# Refining an antibody Fv against a WYL domain protein

The target was the WYL domain-containing protein of Aliidiomarina haloalkalitolerans.

Target sequence: MTGDVSVFAISTKTKPLRAMSFPYHSTEAWLGFGCTSDSEWIFLGFSSTPNLNRTELLDGFNRIKTRARFNESVVDVVLTQRWGSSFLHFSEPKRITPRIIQSNTFLIELNWHRQDNVHFEINLTGSAAAIEQARTQCGSIAK

Starting Fv, numbered sequentially along each chain: VH: EVQLVQSGAEVKKPGSSVKVSCKASGYDVTYSLMHWVRQAPGQGLEWIGYINPKYGSTKYAQKFQGRVTLTSDKSTSTAYMELSSLRSEDTAVYYCARAYNQGYIMDVWGQGTTVTVSS VL: DIQMTQSPSSLSASVGDRVTITCRASEHIEKQLSWYQQKPGKVPKLLIYNANILEEGVPSRFSGSGSGTDFTLTISSLQPEDVATYYCQHGYNNRITFGQGTRLEIK

Co-folded model of the target and the binder:
């Protein structure tokens, strides 16, 4: 209970490259890294719950297959979303984290309900230092 | 245009079963859930369960567990609800409703099927 | 199961009035709440999802707010066509429950 401490490193918030229409016109996104003493994860946070087209609906969550770009490198990514959650979690954090550390720019494509494809560009400058600091703090919890 | 078209009204005797169909059109059913909801005369909405047409998996409200069976046929884009051991309290309008995106958001509803259980 | 309690059970208001309907969950449901409108003799229609997101085609006089356990549907200026029963519904932890409904009439 009180021993379940999580440490986070998060990016600044950003609006989509092209504005979304009502009711999503104020939506912002950010990228986050979280850890405990024995786990790490990568997620996207949103100020409004993402409602995405053509997702795989499972029992209580969605699986999202899409494309992301780290600097100039485009990769396919898989994310999960609990129903109603404002967070999308990367299914392969061990594959994604090194790319975040090595990149200054991240772009994600999301097919948003009634908005077509929407792109969020997130500044990753300083991500290596922020993630290392979080990992150090999480390593200190290992007691 | 997304549409859900249900089968016609049924009159049933206590102890029998009823099977209501819901034919979907205008979208790919494998990207959605199909919910079933009923409404007794003068009463509120009551959730029965859902089916995932892609996998055939179901979830039922505890009240209906053991009496309801949800099925689907992907080739005809049709979902079915079968309710057994009917009682007079089962007299209601039965709706199918599509869940889009988050699985709990019922954005398109069928026209309803009236089921009357009387002796 | 999570119970959803709506207040009031019924109300009458005049055209142009601000109308507020509340929905209380017995447990914390984050923002996993939808509002539906059912006009007399019609099928239910989605108004709002994720607590505060307006469905396409729904007039902007409708709005939703809340998170956790207390949620509100507001009609900023009541119109004659808003005569209906309004239902909240949660989907938290892959469970579905409707509120008992609020019947809205015009004075």
């Amino acid at each position: 209970m009180t021993g379940d401490v999580s440490v986070f490193a998060i990016s600044t918030k950003t609006k989509p490259l092209r504005a979304m229409s009502f009711p999503y016109h104020s939506t912002e996104a950010w990228l986050g890294f979280g850890c405990t003493s024995d786990s790490e994860w990568i997620f996207l946070g949103f100020s409004s719950t993402p409602n995405l087209n053509r997702t795989e609906l499972l029992d209580g969550f969605n699986r999202i297959k899409t494309r992301a770009r780290f600097n100039e490198s485009v990769v396919d990514v898989v994310l999960t979303q609990r129903w109603g959650s404002s967070f999308l979690h990367f299914s392969e954090p061990k594959r994604i984290t090194p790319r975040i550390i090595q990149s200054n720019t991240f772009l994600i494509e999301l097919n948003w309900h009634r908005q077509d494809n929407v792109h969020f560009e997130i500044n990753l400058t300083g991500s290596a230092a922020a993630i290392e600091q979080a990992r150090t703090q999480c390593g200190s919890i290992a007691k | 245009e997304v549409q859900l078209v249900q089968s016609g009204a049924e009159v049933k005797k206590p102890g029998s079963s009823v099977k209501v169909s819901c034919k979907a059109s205008g979208y790919d059913v494998t990207y959605s859930l199909m919910h079933w909801v009923r409404q007794a005369p003068g009463q509120g909405l009551e959730w029965i369960g859902y089916i995932n047409p892609k996998y055939g998996s179901t979830k039922y409200a505890q009240k209906f567990q053991g009496r309801v069976t949800l099925t689907s046929d992907k080739s005809t884009s049709t979902a079915y609800m079968e309710l057994s051991s009917l009682r007079s309290e089962d007299t209601a309008v039965y709706y199918c409703a599509r869940a889009y995106n988050q699985g709990y958001i019922m954005d398109v509803w069928g026209q309803g099927t009236t089921v009357t259980v009387s002796s | 199961d999570i119970q959803m309690t709506q207040s009031p059970s019924s109300l009458s208001a005049s055209v142009g009035d601000r109308v507020t309907i509340t929905c209380r969950a017995s447990e914390h449901i984050e923002k996993q709440l939808s509002w539906y409108q059912q006009k007399p003799g019609k099928v239910p229609k989605l108004l709002i999802y994720n607590a505060n997101i307006l469905e396409e085609g729904v007039p902007s006089r409708f709005s939703g707010s809340g998170s956790g356990t207390d949620f509100t549907l507001t009609i900023s200026s009541l119109q004659p066509e808003d005569v209906a029963t309004y239902y909240c519904q949660h989907g938290y932890n892959n469970r579905i429950t409707f509120g008992q409904g609020t019947r809205l009439e015009i004075k």

Every structure and binding effect here was computed rather than measured.

## The heavy third loop and its surroundings

We began with heavy Y31G+G103F+Y104K. Heavy Tyr31 lay against target Arg54, heavy Gly103 grazed target Leu57 and Trp83, and heavy Tyr104 leaned on that tryptophan. The variant showed a large loss of predicted affinity. No reliable pose emerged, perhaps because two aromatic contacts went at once.

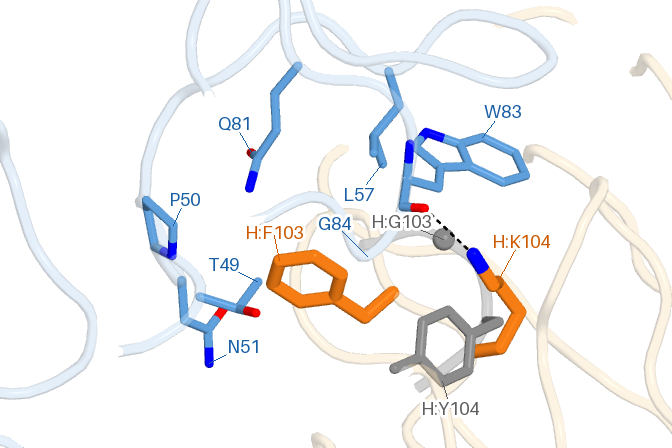
Heavy G103F+Y104K near target Leu57 and Trp83, with old side chains gray, new ones orange and target residues blue. Here and below, any dashes link polar atoms that lie close in one sampled model; the description keeps to bonds found in a majority of the models.

Next came heavy A99G+Y100E+N101G. Heavy Ala99 and Tyr100 brushed target Leu57 and Asn53 respectively, while heavy Asn101 met target Asn51 and Asn62. Predicted binding improved, making this the incumbent. In a shifted pose, heavy Glu100 and the heavy Gly101 backbone hydrogen-bonded to target Asn53, the glutamate touched target His113, and heavy Tyr31 paired backbones with target Arg54. The glycines may have let the loop settle against this polar patch.

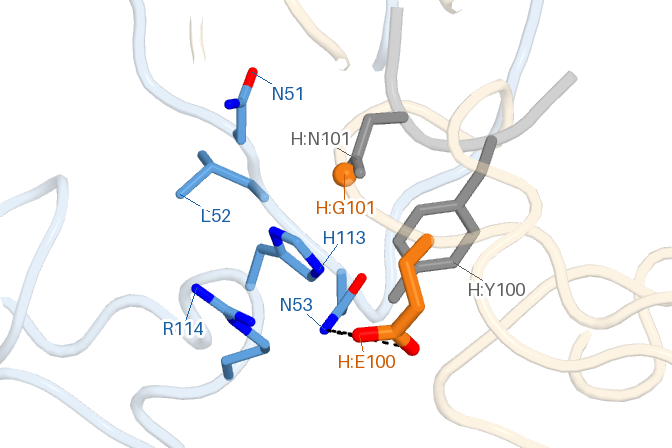
Heavy Y100E+N101G beside target Asn51, Asn53 and His113.

Heavy Y55N + light E56D+Y92L changed residues contacting target Glu56, Arg114 and Trp83, respectively. It rendered the binder far less potent in the prediction. Without a dependable pose, the cause stayed unclear.

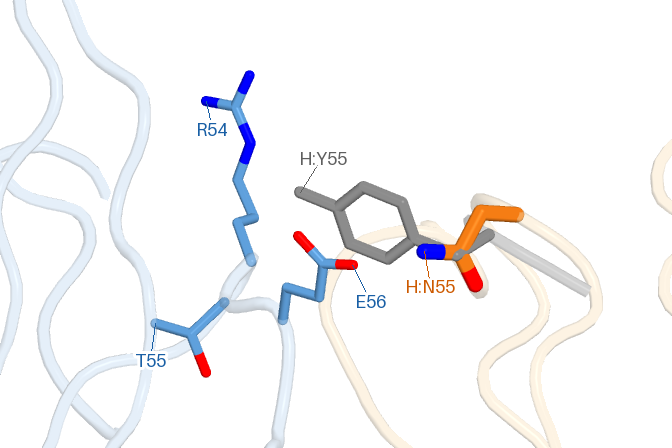
Heavy Y55N, overlaid on the earlier pose, near target Thr55 and Glu56.

## Around target Trp83 and Arg54

Light Q32L replaced a glutamine that skimmed target Trp83 and Gly84. The computed effect was favorable, and the change was kept. The leucine rested on target Trp83, as light Asn93 now did too. A nonpolar side chain probably suited the broad indole ring better.

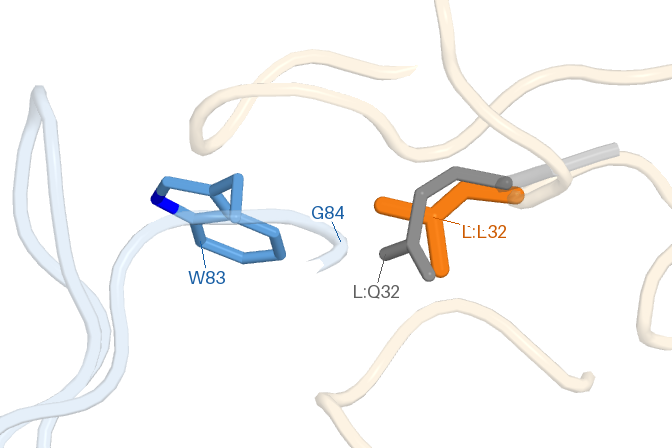
Light Q32L beside target Trp83 and Gly84.

In heavy K54Q + light L54I, the old lysine sat near the like charge of target Arg54, and the old leucine grazed target Phe22. Predicted affinity was about level, so the incumbent stayed. Both replacements made only glancing contact, suggesting that the repulsion had cost little.

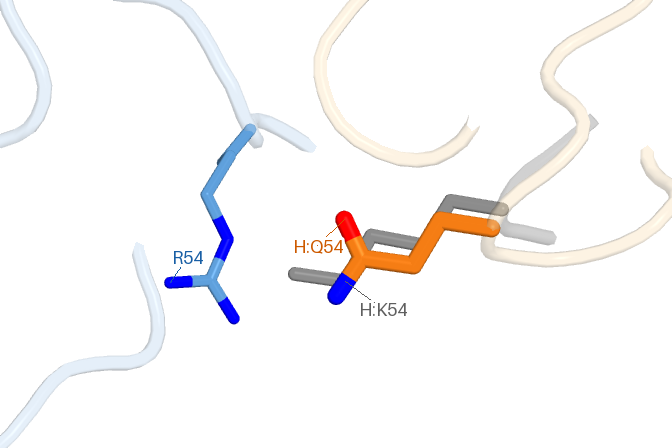
Heavy K54Q beside target Arg54.

Light N94V changed an asparagine that touched target Leu57 and Leu58 and hydrogen-bonded to target Asp59. Modelled binding worsened. Valine kept only the Leu57 contact, and both the heavy Lys59 salt bridge to target Asp59 and the light Asn93 bond to target Gly60 disappeared. Its branched shape may have disturbed these neighbors.

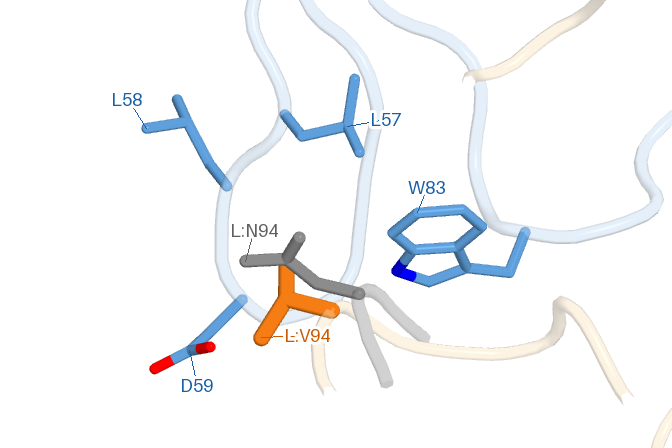
Light N94V near target Leu57, Leu58 and Asp59.

Heavy Y31T+Y50F + light N94G changed the same asparagine, plus heavy Tyr31, on target Arg54 and Asn111, and heavy Tyr50, just reaching target Leu57. The binder was predicted to be about equally potent, and the incumbent remained. Threonine preserved the backbone bond, phenylalanine settled on target Leu57, and glycine made little contact. Either the asparagine was dispensable or the other changes compensated.

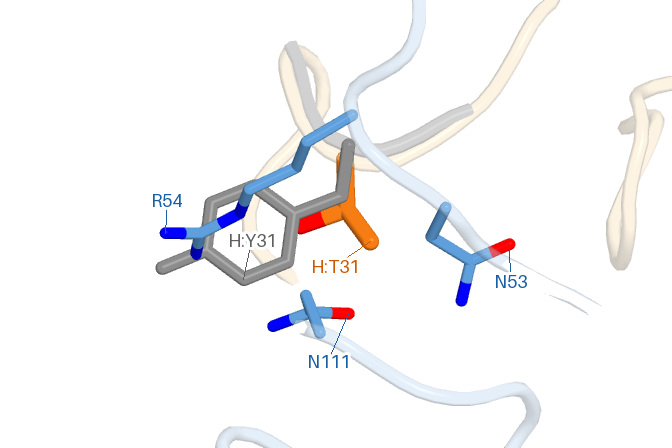
Heavy Y31T near target Asn53, Arg54 and Asn111.

Heavy Y31E + light E55Q+Y92E again replaced the tyrosine on target Arg54, along with a salt bridge to target Arg114 and a ring on target Trp83. The prediction was strongly unfavorable. No trustworthy pose resulted, plausibly because three separate contact sites were altered together.

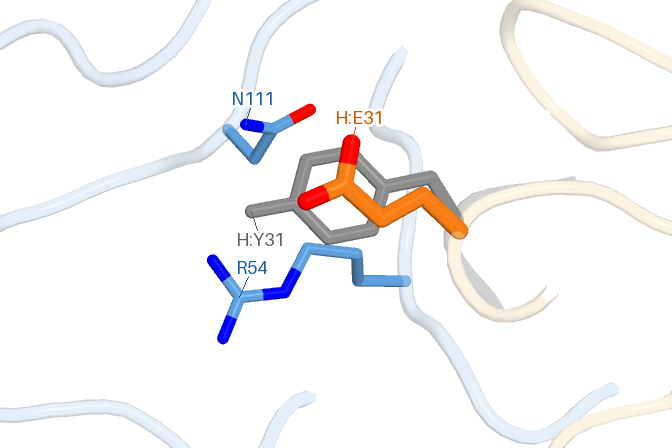
Heavy Y31E, overlaid on the earlier pose, near target Arg54 and Asn111.

## Around target His113

In heavy T30S + light Y49R, the original threonine brushed target Arg54, and the framework tyrosine lay on target His113. Predicted affinity fell sharply. The arginine scarcely reached target Asn51 and His113, the pose moved, and heavy Tyr31 lost its backbone bond. A flexible cation probably substituted poorly for a ring.

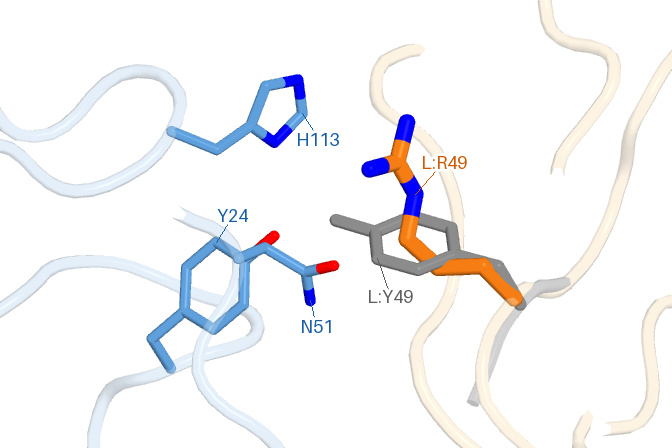
Light Y49R near target Tyr24, Asn51 and His113, with the old binder overlaid on the new pose.

Heavy G101N + light N52D reverted the glycine bonded to target Asn53 and changed a light residue with no stable contact. Computed binding worsened greatly. The restored asparagine reached target Asn51, Asn62 and His113, while the aspartate stayed unengaged. However, the pose shifted and bonds to the target Arg54 and Thr55 backbones vanished, suggesting that overall seating mattered more than added local contacts.

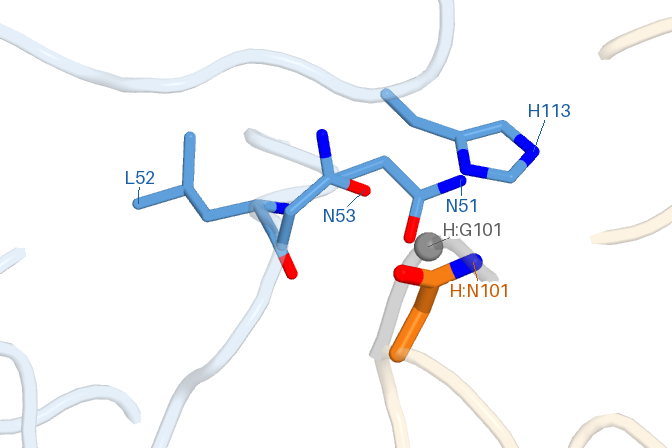
Heavy G101N among target Asn51, Asn53 and His113.

Heavy Y55F + light Y49W exchanged two tyrosines, the first on target Thr55 and Glu56, the second on target His113. This made the binder more potent in the prediction, and it became the incumbent. Phenylalanine kept the old contacts, while tryptophan spanned target Pro23, Tyr24, His113 and Arg114. Its larger ring probably covered these adjoining loops better.

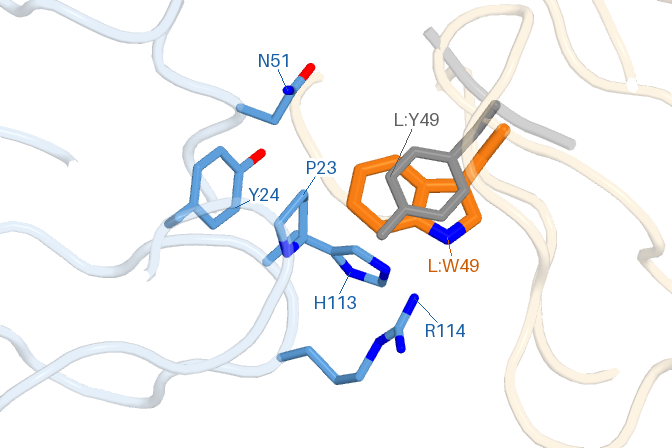
Light Y49W among target Pro23, Tyr24, His113 and Arg114.

Heavy Y31W + light W49L replaced that tryptophan and the tyrosine on target Arg54 and Asn111. The modelled effect was very unfavorable. Heavy Trp31 held target Arg54 but lost Asn111, and the leucine merely skimmed target Tyr24 and Asn51. It seemed too small for the patch, though either change could have contributed.

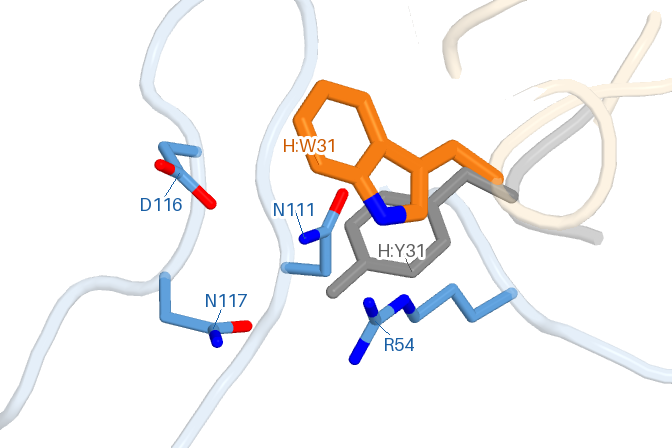
Heavy Y31W near target Arg54 and Asn111.

## The light loops and their heavy neighbors

Light I53Y+N93Y+R95H changed an isoleucine on target Pro23, an asparagine contacting target Gly60 and Trp83, and an arginine salt-bridged to target Asp59. The variant suffered a large predicted affinity loss. It could not be placed reliably, possibly in part because the shorter, mostly neutral histidine could not sustain the bridge.

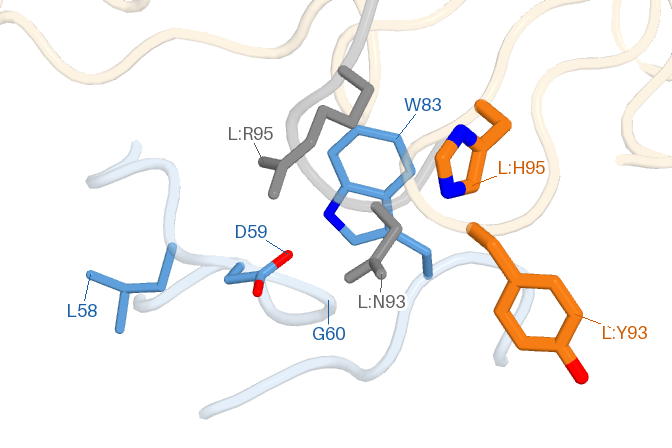
Light N93Y+R95H near target Asp59, Gly60 and Trp83.

Light L32A+R95L replaced the same arginine and the leucine on target Trp83. Expected binding deteriorated badly. The pose was again uncertain, but alanine offered less nonpolar surface and leucine no charge, so both may have hurt.

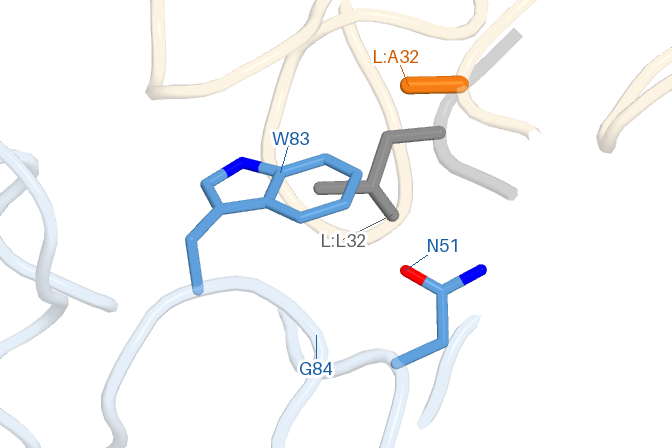
Light L32A near target Trp83 and Gly84.

Heavy F55Y returned a hydroxyl to the ring on target Thr55 and Glu56. Predicted potency hardly moved, and the incumbent kept phenylalanine. Tyrosine still touched target Glu56. This reversal pointed to light Y49W as the source of the earlier paired gain.

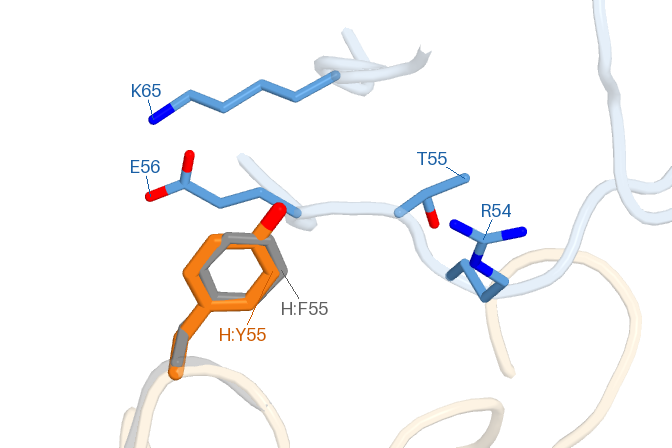
Heavy F55Y beside target Thr55 and Glu56.

Heavy Y50M+E100R + light E55Y changed a ring on target Leu57, a glutamate bonded to target Asn53 and His113, and another paired with target Arg114. The computed result was strongly unfavorable. No credible pose emerged, but losing two acids and adding a cation near target Arg114 probably spoiled the charge match.

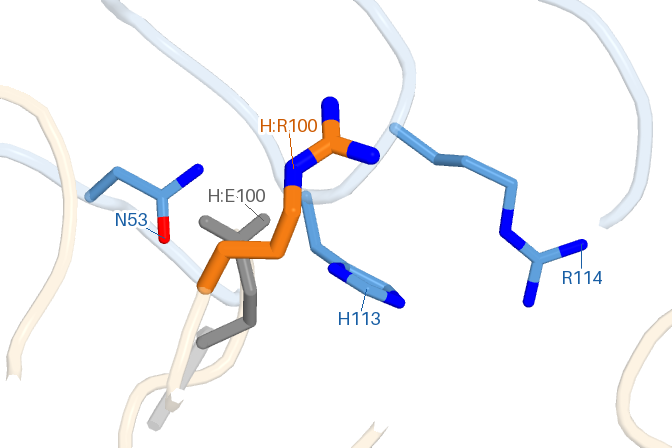
Heavy E100R, overlaid on the earlier pose, near target Asn53, His113 and Arg114.

Light L32S+N50L+N93V replaced light Leu32 and Asn93, both on target Trp83, and light Asn50, which grazed target Asn51. Predicted affinity dropped steeply. The new leucine met target Thr49, but serine only brushed target Trp83 and Gly84, and valine lost the bond to target Gly60. The pose shifted, perhaps because the hold on the tryptophan loosened.

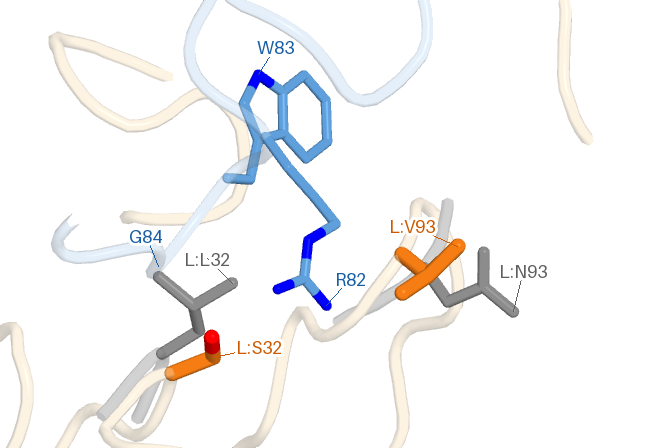
Light L32S+N93V near target Arg82, Trp83 and Gly84, with the old binder overlaid on the new pose.

## The whole interface

The best design carried heavy Y55F+A99G+Y100E+N101G and light Q32L+Y49W, and was predicted to bind far better than the start, with a confidently modelled interface.

Final sequence: VH: EVQLVQSGAEVKKPGSSVKVSCKASGYDVTYSLMHWVRQAPGQGLEWIGYINPKFGSTKYAQKFQGRVTLTSDKSTSTAYMELSSLRSEDTAVYYCARGEGQGYIMDVWGQGTTVTVSS VL: DIQMTQSPSSLSASVGDRVTITCRASEHIEKLLSWYQQKPGKVPKLLIWNANILEEGVPSRFSGSGSGTDFTLTISSLQPEDVATYYCQHGYNNRITFGQGTRLEIK

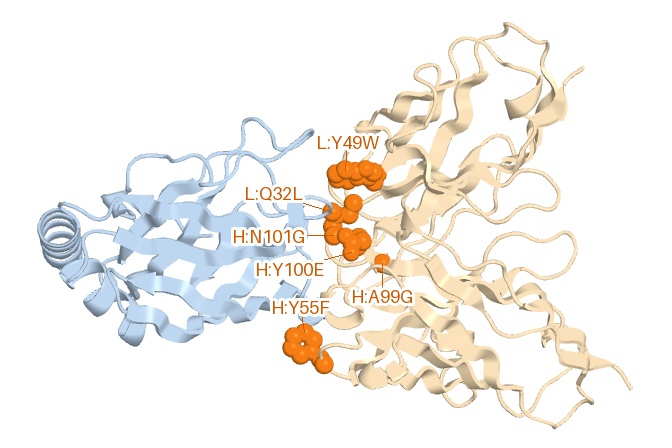
The final complex, with the target pale blue, the binder pale orange and changed side chains as orange spheres.

So what did this target want? Most clearly, the predictions favored a broad aromatic at light 49, spanning target Pro23, Tyr24, His113 and Arg114, and a nonpolar leucine at light 32 against target Trp83. As a group, they favored glycines at heavy 99 and 101 around a glutamate at heavy 100, facing target Asn53 and His113.

With less certainty, since the changes came bundled, they favored keeping light Glu55 opposite target Arg114, light Arg95 opposite target Asp59, light Tyr92 and Asn93 on target Trp83, and the backbone bond from heavy 31 to target Arg54. Heavy 55 accepted either tyrosine or phenylalanine.

The predictions argued against valine at light 94, and against combinations that shrank light 32, removed the ring at light 49, restored asparagine at heavy 101 or took away those paired charges.